Editing a nanobody against a SnoaL-like protein

The target is a SnoaL-like domain-containing protein from Geodermatophilus. The site considered here combines a helical stretch with nearby strands and loops, and many of its side chains are nonpolar.

Target sequence: MASGLALQDIHPAVERTVDDGDVEGFVALYTADACLVGPDGATVVGAEAIREAMTPLFALRGRMTVTTRHVVEVGDLALMSSEWSYTAGDVRLSGITSEVVQRQPDGGWLYVIDHPYAAPASGATAPEAQAPATAGA

Starting nanobody sequence: QVQLVETGGGLVQAGGSLRLSCATSGFTVKDMDMGWYRQAPGKERELVASISRGGSANYADSVKGRFTISRDNAKNTISLEMNSLKPDDTAVYYCNIILLGNIVLDNWGQGTQVTVSS

Modelled complex:
């Protein structure tokens, strides 16, 4: 059974799925209609779309660190924030998140909204970090 | 780790053709969305073509109909066939991985120079 995680286990599960290259386990952390927010603010909606968007990152077989910043639980909703970093050889990505998770009927928690780029990282892999290379021709 | 090596550039007369190749290592191109970019002197790097894992290609308006991006999963390469070249196509050309539809890794190869003379 891949569902039913306690709230405090969500961030460790994100780390584990990335470290294991387990894109299906990662997608299982999201509700069927969940929203993943990209670096430019565009949204990816639904578990299948999230799988498609994330598959290339998992194929790089990098490692992720997620450090919880805060958790605010009110009833069946929790607002979370974390600071994360991802490395795969010389590839480096990072960010500070804004996350909404919801308690499911089975008692476990799943993402409803995941915004990994809520605060811009200083790293070169941030969205539009190469903004001067925008196609305008 | 992740490496990108561009080849196939050179000097060509306007109207001519070139085929660029991107040899990759440290990842499997079949699992990636990939793009070709170019940077002319004094200008910003721009995306000219992309190809998704499913094989869908997209092109900048300035090259549409003249350039063709393709992938060879068996050789772990992507290519850019450039036809009807114009002096405005003169630039250093680079390939790269595209993540999440628009994140470009800051892990560029040396690129390959394309010079189109009139």
């Amino acid at each position: 059974m891949a569902s039913g995680l306690a709230l405090q286990d969500i961030h460790p599960a994100v780390e584990r799925t990335v470290d294991d290259g387990d894109v299906e386990g990662f997608v299982a952390l999201y509700t069927a209609d969940a929203c993943l927010v990209g670096p430019d603010g565009a949204t990816v909606v639904g578990a299948e779309a999230i799988r498609e968007a994330m598959t290339p990152l998992f194929a790089l077989r990098g490692r992720m660190t997620v450090t919880t910043r805060h958790v605010v639980e009110v009833g069946d909703l929790a607002l979370m924030s974390s600071e994360w970093s991802y490395t795969a050889g010389d590839v480096r990505l990072s960010g500070i998140t804004s996350e909404v998770v919801q308690r499911q009927p089975d008692g476990g928690w799943l993402y409803v909204i995941d915004h990994p780029y809520a605060a811009p990282a200083s790293g070169a892999t941030a969205p539009e970090a190469q903004a001067p290379a925008t196609a305008g021709a | 780790q992740v490496q990108l090596v561009e080849t196939g550039g050179g000097l060509v007369q306007a109207g001519g053709s070139l085929r660029l190749s991107c040899a990759t290592s440290g990842f499997t191109v079949k699992d990636m969305d990939m793009g070709w970019y170019r940077q002319a002197p004094g200008k910003e790097r721009e995306l000219v073509a992309s190809i998704s894992r499913g094989g869908s290609a997209n092109y900048a308006d300035s090259v549409k109909g003249r350039f063709t991006i393709s992938r060879d999963n068996a050789k772990n390469t992507i290519s850019l066939e450039m036809n009807s070249l114009k002096p405005d196509d003169t630039a250093v050309y680079y390939c790269n991985i595209i993540l999440l539809g628009n994140i470009v890794l800051d892990n560029w190869g040396q690129g390959t120079q394309v010079t189109v003379s009139s």

All structures and binding effects here are computed from modelled interfaces, not measured. Residues are numbered sequentially along each chain, without an antibody scheme. Each mutant is made from the parent, meaning the best design so far, beginning with a nanobody that has no reliably modelled position on the target.

What does R53→K + L105→K do to the nanobody? Predicted binding stays about the same, and the parent is kept. The CDR2 edit preserves a positive charge and the CDR3 edit adds one, but neither design is placed well enough to reveal contacts.

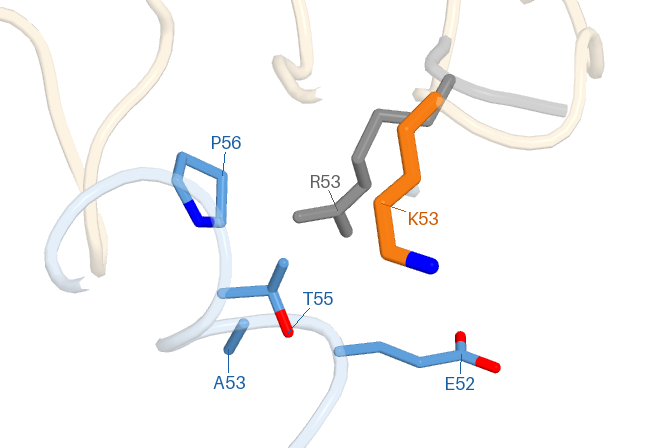
R53→K is shown near target E52, A53, T55 and P56, with the old side chain gray, the new one orange and target residues blue. These views use one predicted model apiece and draw its polar contacts as dashes; a bond that most other predictions lack is treated as absent in the text.

How does L99→Y + V104→N fare? This mutant is a poorer predicted binder and is dropped. Both edits make CDR3 more polar, but with the binding geometry still uncertain, contacts cannot explain the loss.

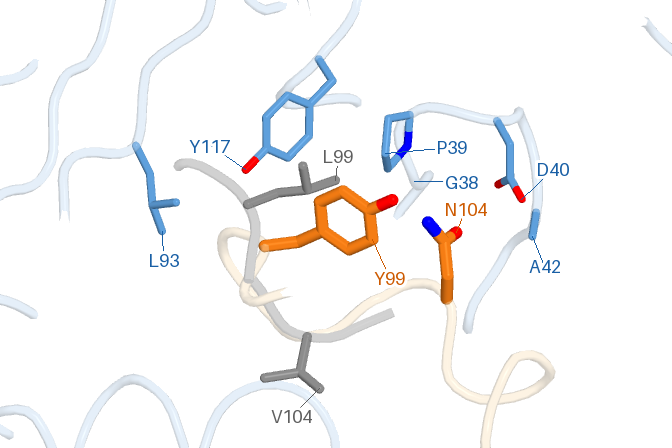
L99→Y + V104→N is shown with target G38, P39, D40, A42, L93 and Y117, the old binder overlaid on the new pose.

What follows from M32→A + I97→P + L100→P? The combination is computed to be unfavorable, so the parent stays. It trims a CDR1 side chain and puts two prolines into CDR3. These may restrict the loop's shape, though no dependable complex supports that reading.

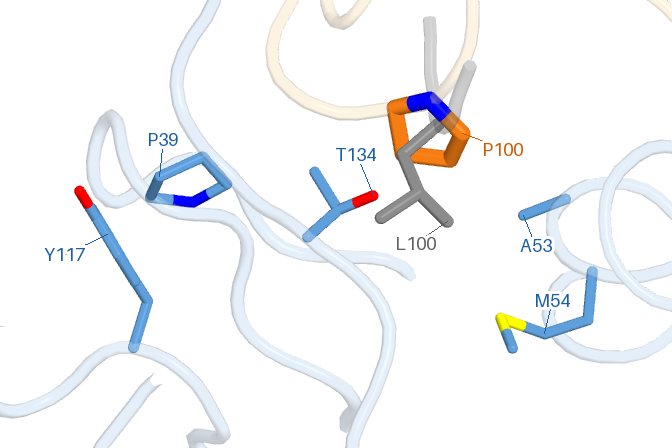
L100→P appears beside target P39, A53, M54, Y117 and T134.

And D31→P alone? Predicted binding is essentially unchanged, and the edit is not kept. Removing this CDR1 charge and stiffening the backbone leaves the nanobody's placement unresolved.

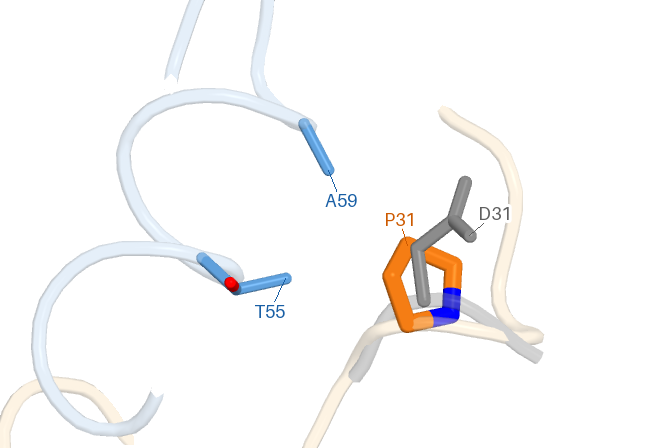
D31→P is drawn with target T55 and A59.

What is the effect of L99→I + V104→I? The pair is predicted to diminish binding and is discarded. Both CDR3 residues stay hydrophobic while changing shape or size, and there are no trustworthy contacts to account for the difference.

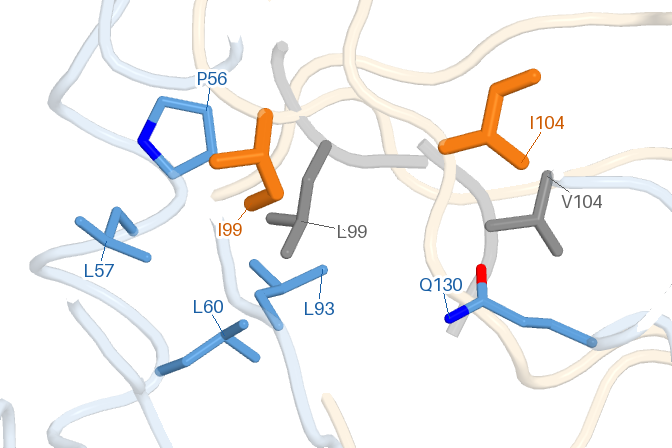
L99→I + V104→I is shown near target P56, L57, L60, L93 and Q130.

How does L100→F + N102→G compare with the parent? It brings a large predicted gain and becomes the parent. The nanobody now has a well-defined placement, with F100 of CDR3 resting against target strand residues L36, V37, G38 and V44 and helix residue A53. The broad ring plausibly covers this nonpolar patch better than leucine. G102 makes no consistent contact but may help the loop turn, so either edit could contribute.

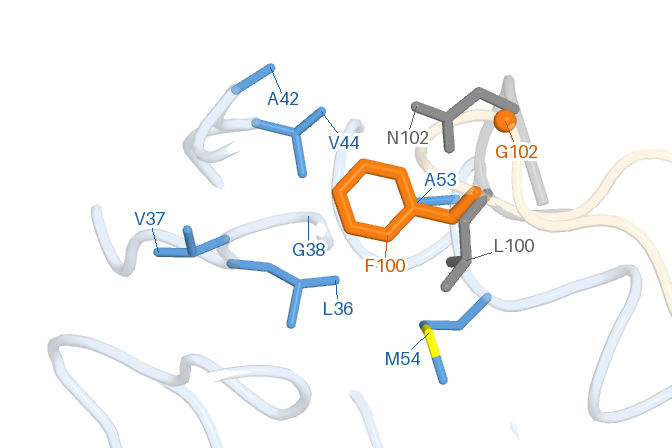
L100→F + N102→G appears with target L36, V37, G38, A42, V44, A53 and M54.

What happens with G102→K? The mutant is expected to be a much weaker binder, and glycine stays. Although the parent's G102 has no regular partner on the target, lysine here leaves the complex poorly defined. The loop probably needs glycine's small size or backbone freedom.

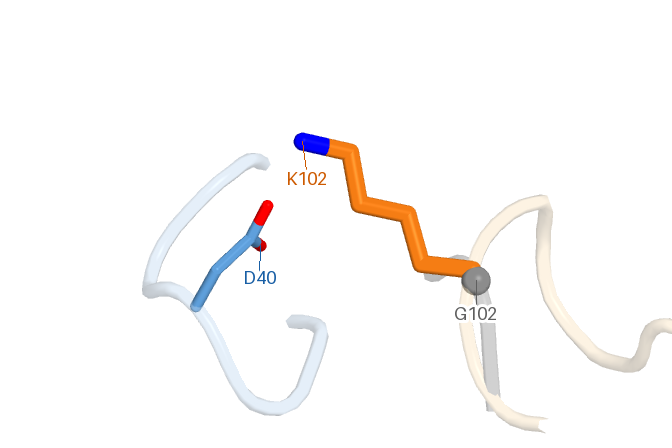
G102→K is shown near target D40, with the mutant overlaid on the parent's pose.

What about D31→E + M32→E in CDR1? The result is a large predicted loss, and both edits are dropped. In the parent, D31 only grazes target P56 and A59, while M32 lies against P56, A59 and L60. The mutant cannot be placed reliably. Putting a charge on that nonpolar helix face is a likely cost, though the two edits are not separated.

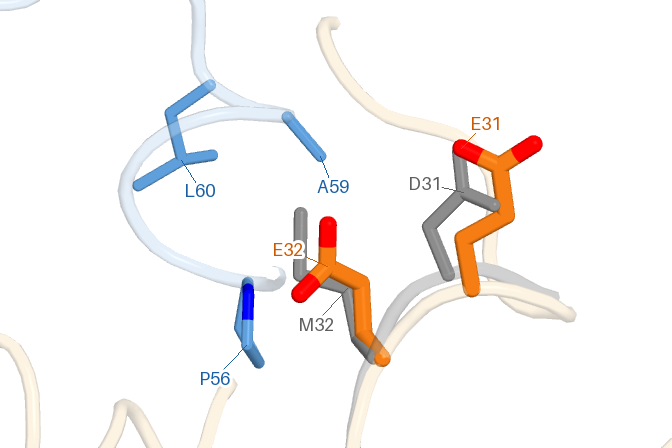
D31→E + M32→E is overlaid on the parent's pose beside target P56, A59 and L60.

How does V29→L + R53→L + A57→T turn out? It is a better predicted binder, and all three edits carry forward. In CDR2, R53 touches target E52 and P56, forming a salt bridge to E52 and a hydrogen bond to its backbone. L53 gives up those polar links and rests on E52, T55 and P56, suggesting that the salt bridge is dispensable. Nanobody positions 29 and 57 make no lasting contact before or after. Elsewhere, D31 gains contact with target T55, and V2 loses target V91.

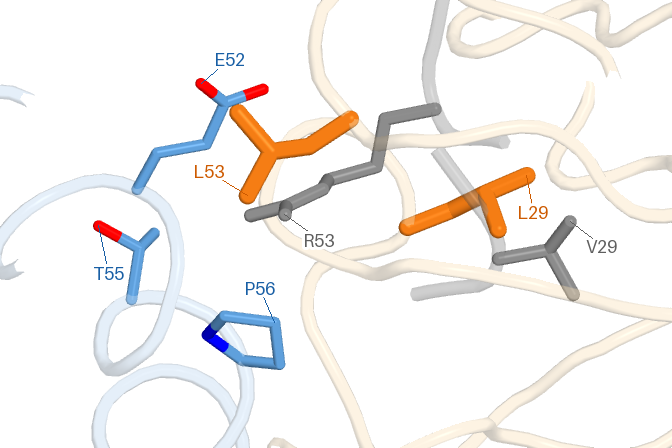
V29→L + R53→L is drawn with target E52, T55 and P56.

What does L99→G do? It is predicted to diminish binding sharply, so leucine is retained. L99 in CDR3 sits against target P56, L57 and L60, and without its side chain the nanobody has no settled placement. This single edit points to hydrophobic packing on the helix as a main support, although added loop flexibility may also matter.

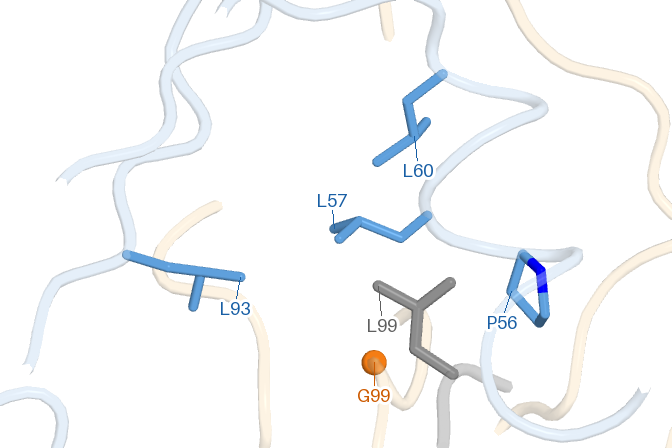
L99→G appears beside target P56, L57, L60 and L93.

What comes of T28→Y + D31→F + F100→G? The set is computed to be strongly unfavorable and is discarded. The parent's T28 brushes target A59, D31 meets T55, and F100 covers the strand patch. No convincing complex remains. Losing the F100 ring is a plausible cause, but the two bulky CDR1 replacements could share the blame.

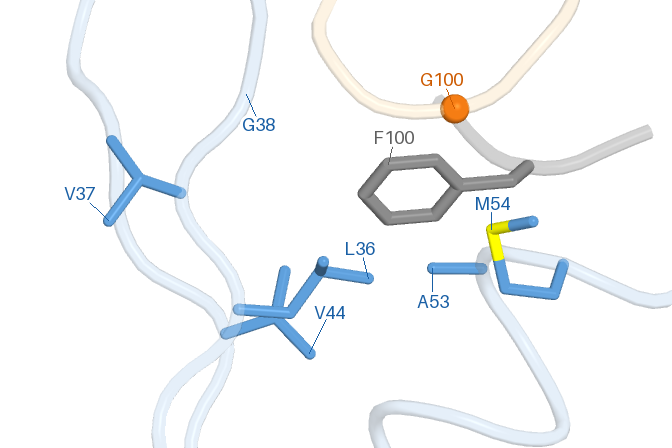
F100→G is shown with target L36, V37, G38, V44, A53 and M54.

How does S52→R + I98→P + F100→L fare? It is a far poorer predicted binder, and the parent stands. S52 and I98 make only glancing contact with target E52 and P56, respectively, whereas F100 is well packed. The mutant's placement is uncertain. Leucine may cover too little of the patch, or the proline and arginine may disturb the loops.

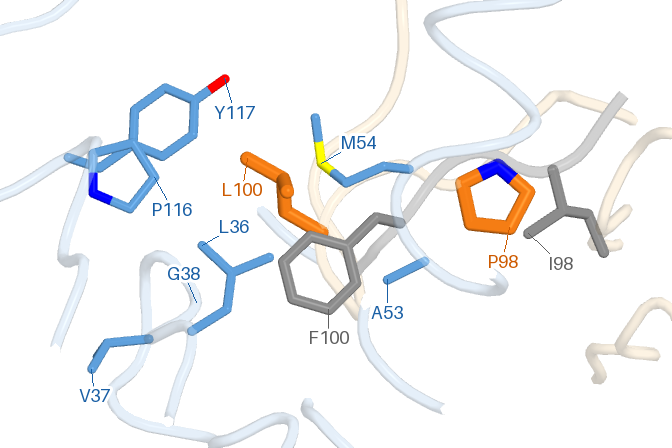
I98→P + F100→L appears with target L36, V37, G38, A53, M54, P116 and Y117.

What is the effect of D33→N + S52→T? The pair is predicted to boost binding and joins the parent. N33 skims target P56 just as D33 does, and T52 loses serine's faint contact with target E52. The new contacts arise elsewhere in CDR1: F27 meets target L60, and T28 lies against A59 with a hydrogen bond between their backbones. Meanwhile, L53 leaves target E52. The benefit may therefore be indirect, through better seating of CDR1.

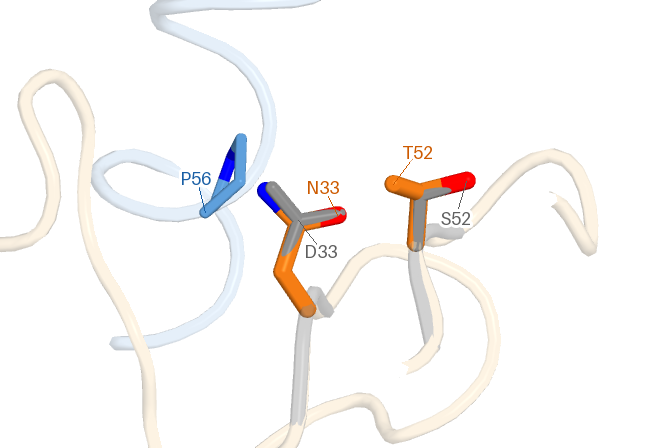
D33→N + S52→T is shown near target P56, with the old binder overlaid on the new pose.

What follows from D31→E + G101→N? A large loss is predicted, and neither edit is kept. Nanobody residue 31 moves from target T55 to A59. In CDR3, G101 lightly touches target P39 and A129, whereas N101 contacts G38 and hydrogen-bonds to the A42 backbone. The nanobody shifts, bringing M32 onto target A59 but breaking the contacts of F27 with L60 and T28 with A59. The new interactions apparently fail to repay that disruption.

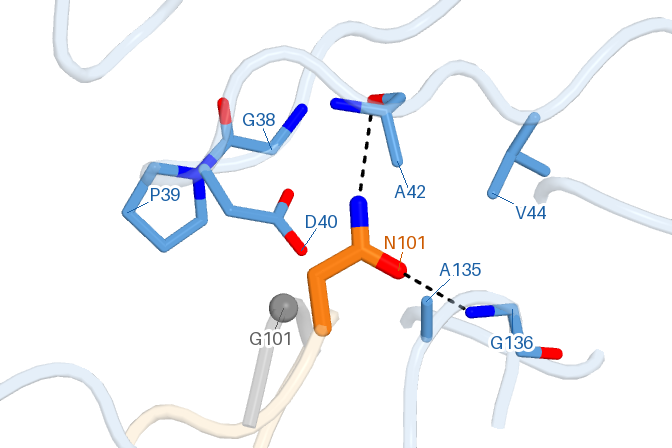
G101→N is drawn with target G38, P39, D40, A42, V44, A135 and G136.

And L105→V? This edit is computed to be favorable and is carried forward. Both side chains rest on target V91 from the end of CDR3, while F100 gains contact with target M54. The shorter valine may let the loop settle more closely while preserving its own nonpolar contact.

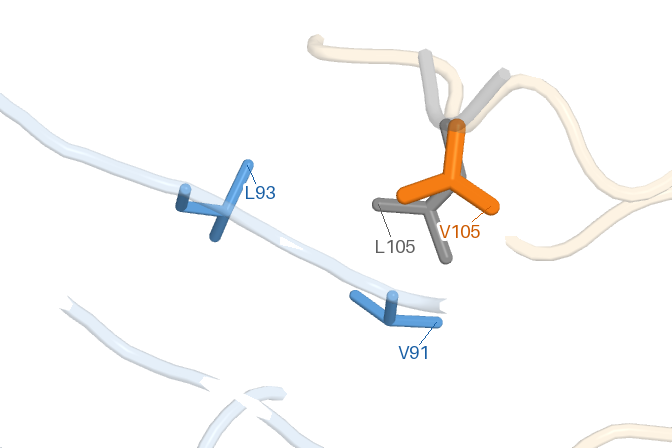
L105→V appears beside target V91 and L93.

What happens with F27→Y + I97→M + G102→T? The mutant is expected to be a much weaker binder and is dropped. Nanobody positions 27 and 97 still meet target L60. However, the parent's G102 now shares a backbone hydrogen bond with target Q130, whereas T102 merely brushes P39, D40 and A129. The nanobody moves, so F100 gains target P39 and Y117 while framework Q1 loses its packing and hydrogen bonds with D90. Replacing glycine is a reasonable suspect given G102→K, but it is not isolated here.

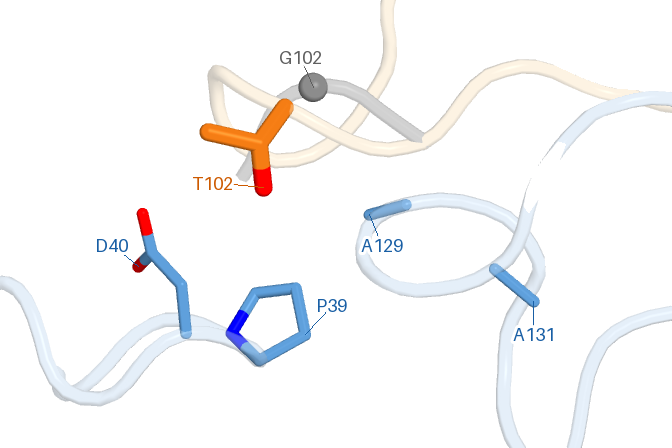
G102→T is shown with target P39, D40, A129 and A131.

The best design overall carries V29→L + D33→N + S52→T + R53→L + A57→T + L100→F + N102→G + L105→V. It is a far better predicted binder than the start, with a confidently modelled interface.

Final sequence: QVQLVETGGGLVQAGGSLRLSCATSGFTLKDMNMGWYRQAPGKERELVASITLGGSTNYADSVKGRFTISRDNAKNTISLEMNSLKPDDTAVYYCNIILFGGIVVDNWGQGTQVTVSS

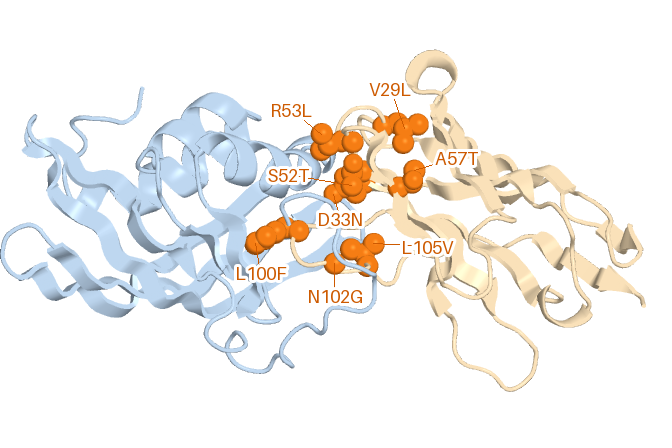
The final complex shows the target in pale blue and the nanobody in pale orange, with side chains that differ from the start as orange spheres.

For this target, the predictions favor nonpolar coverage of the helix and neighboring strands. Nanobody M32 and L99 cover target P56 and L60, supported by F27 and I97 on L60 and by L53 on T55 and P56. An aromatic F100 spans target L36, V37, G38, V44, A53 and M54. Nearby, I103 meets target P39, Y117 and P127, and valine is preferred to leucine at position 105, against target V91.

Hydrogen bonds complete the modelled interface, from nanobody Q1 to target D90, T28 to A59 and R61, and G102 to Q130. The predictions argue most directly against stripping the side chain from L99 or replacing G102 with lysine. Less directly, because those edits come in combinations, they disfavor a charge at nanobody position 32, a smaller residue at 100 and a larger one at 101.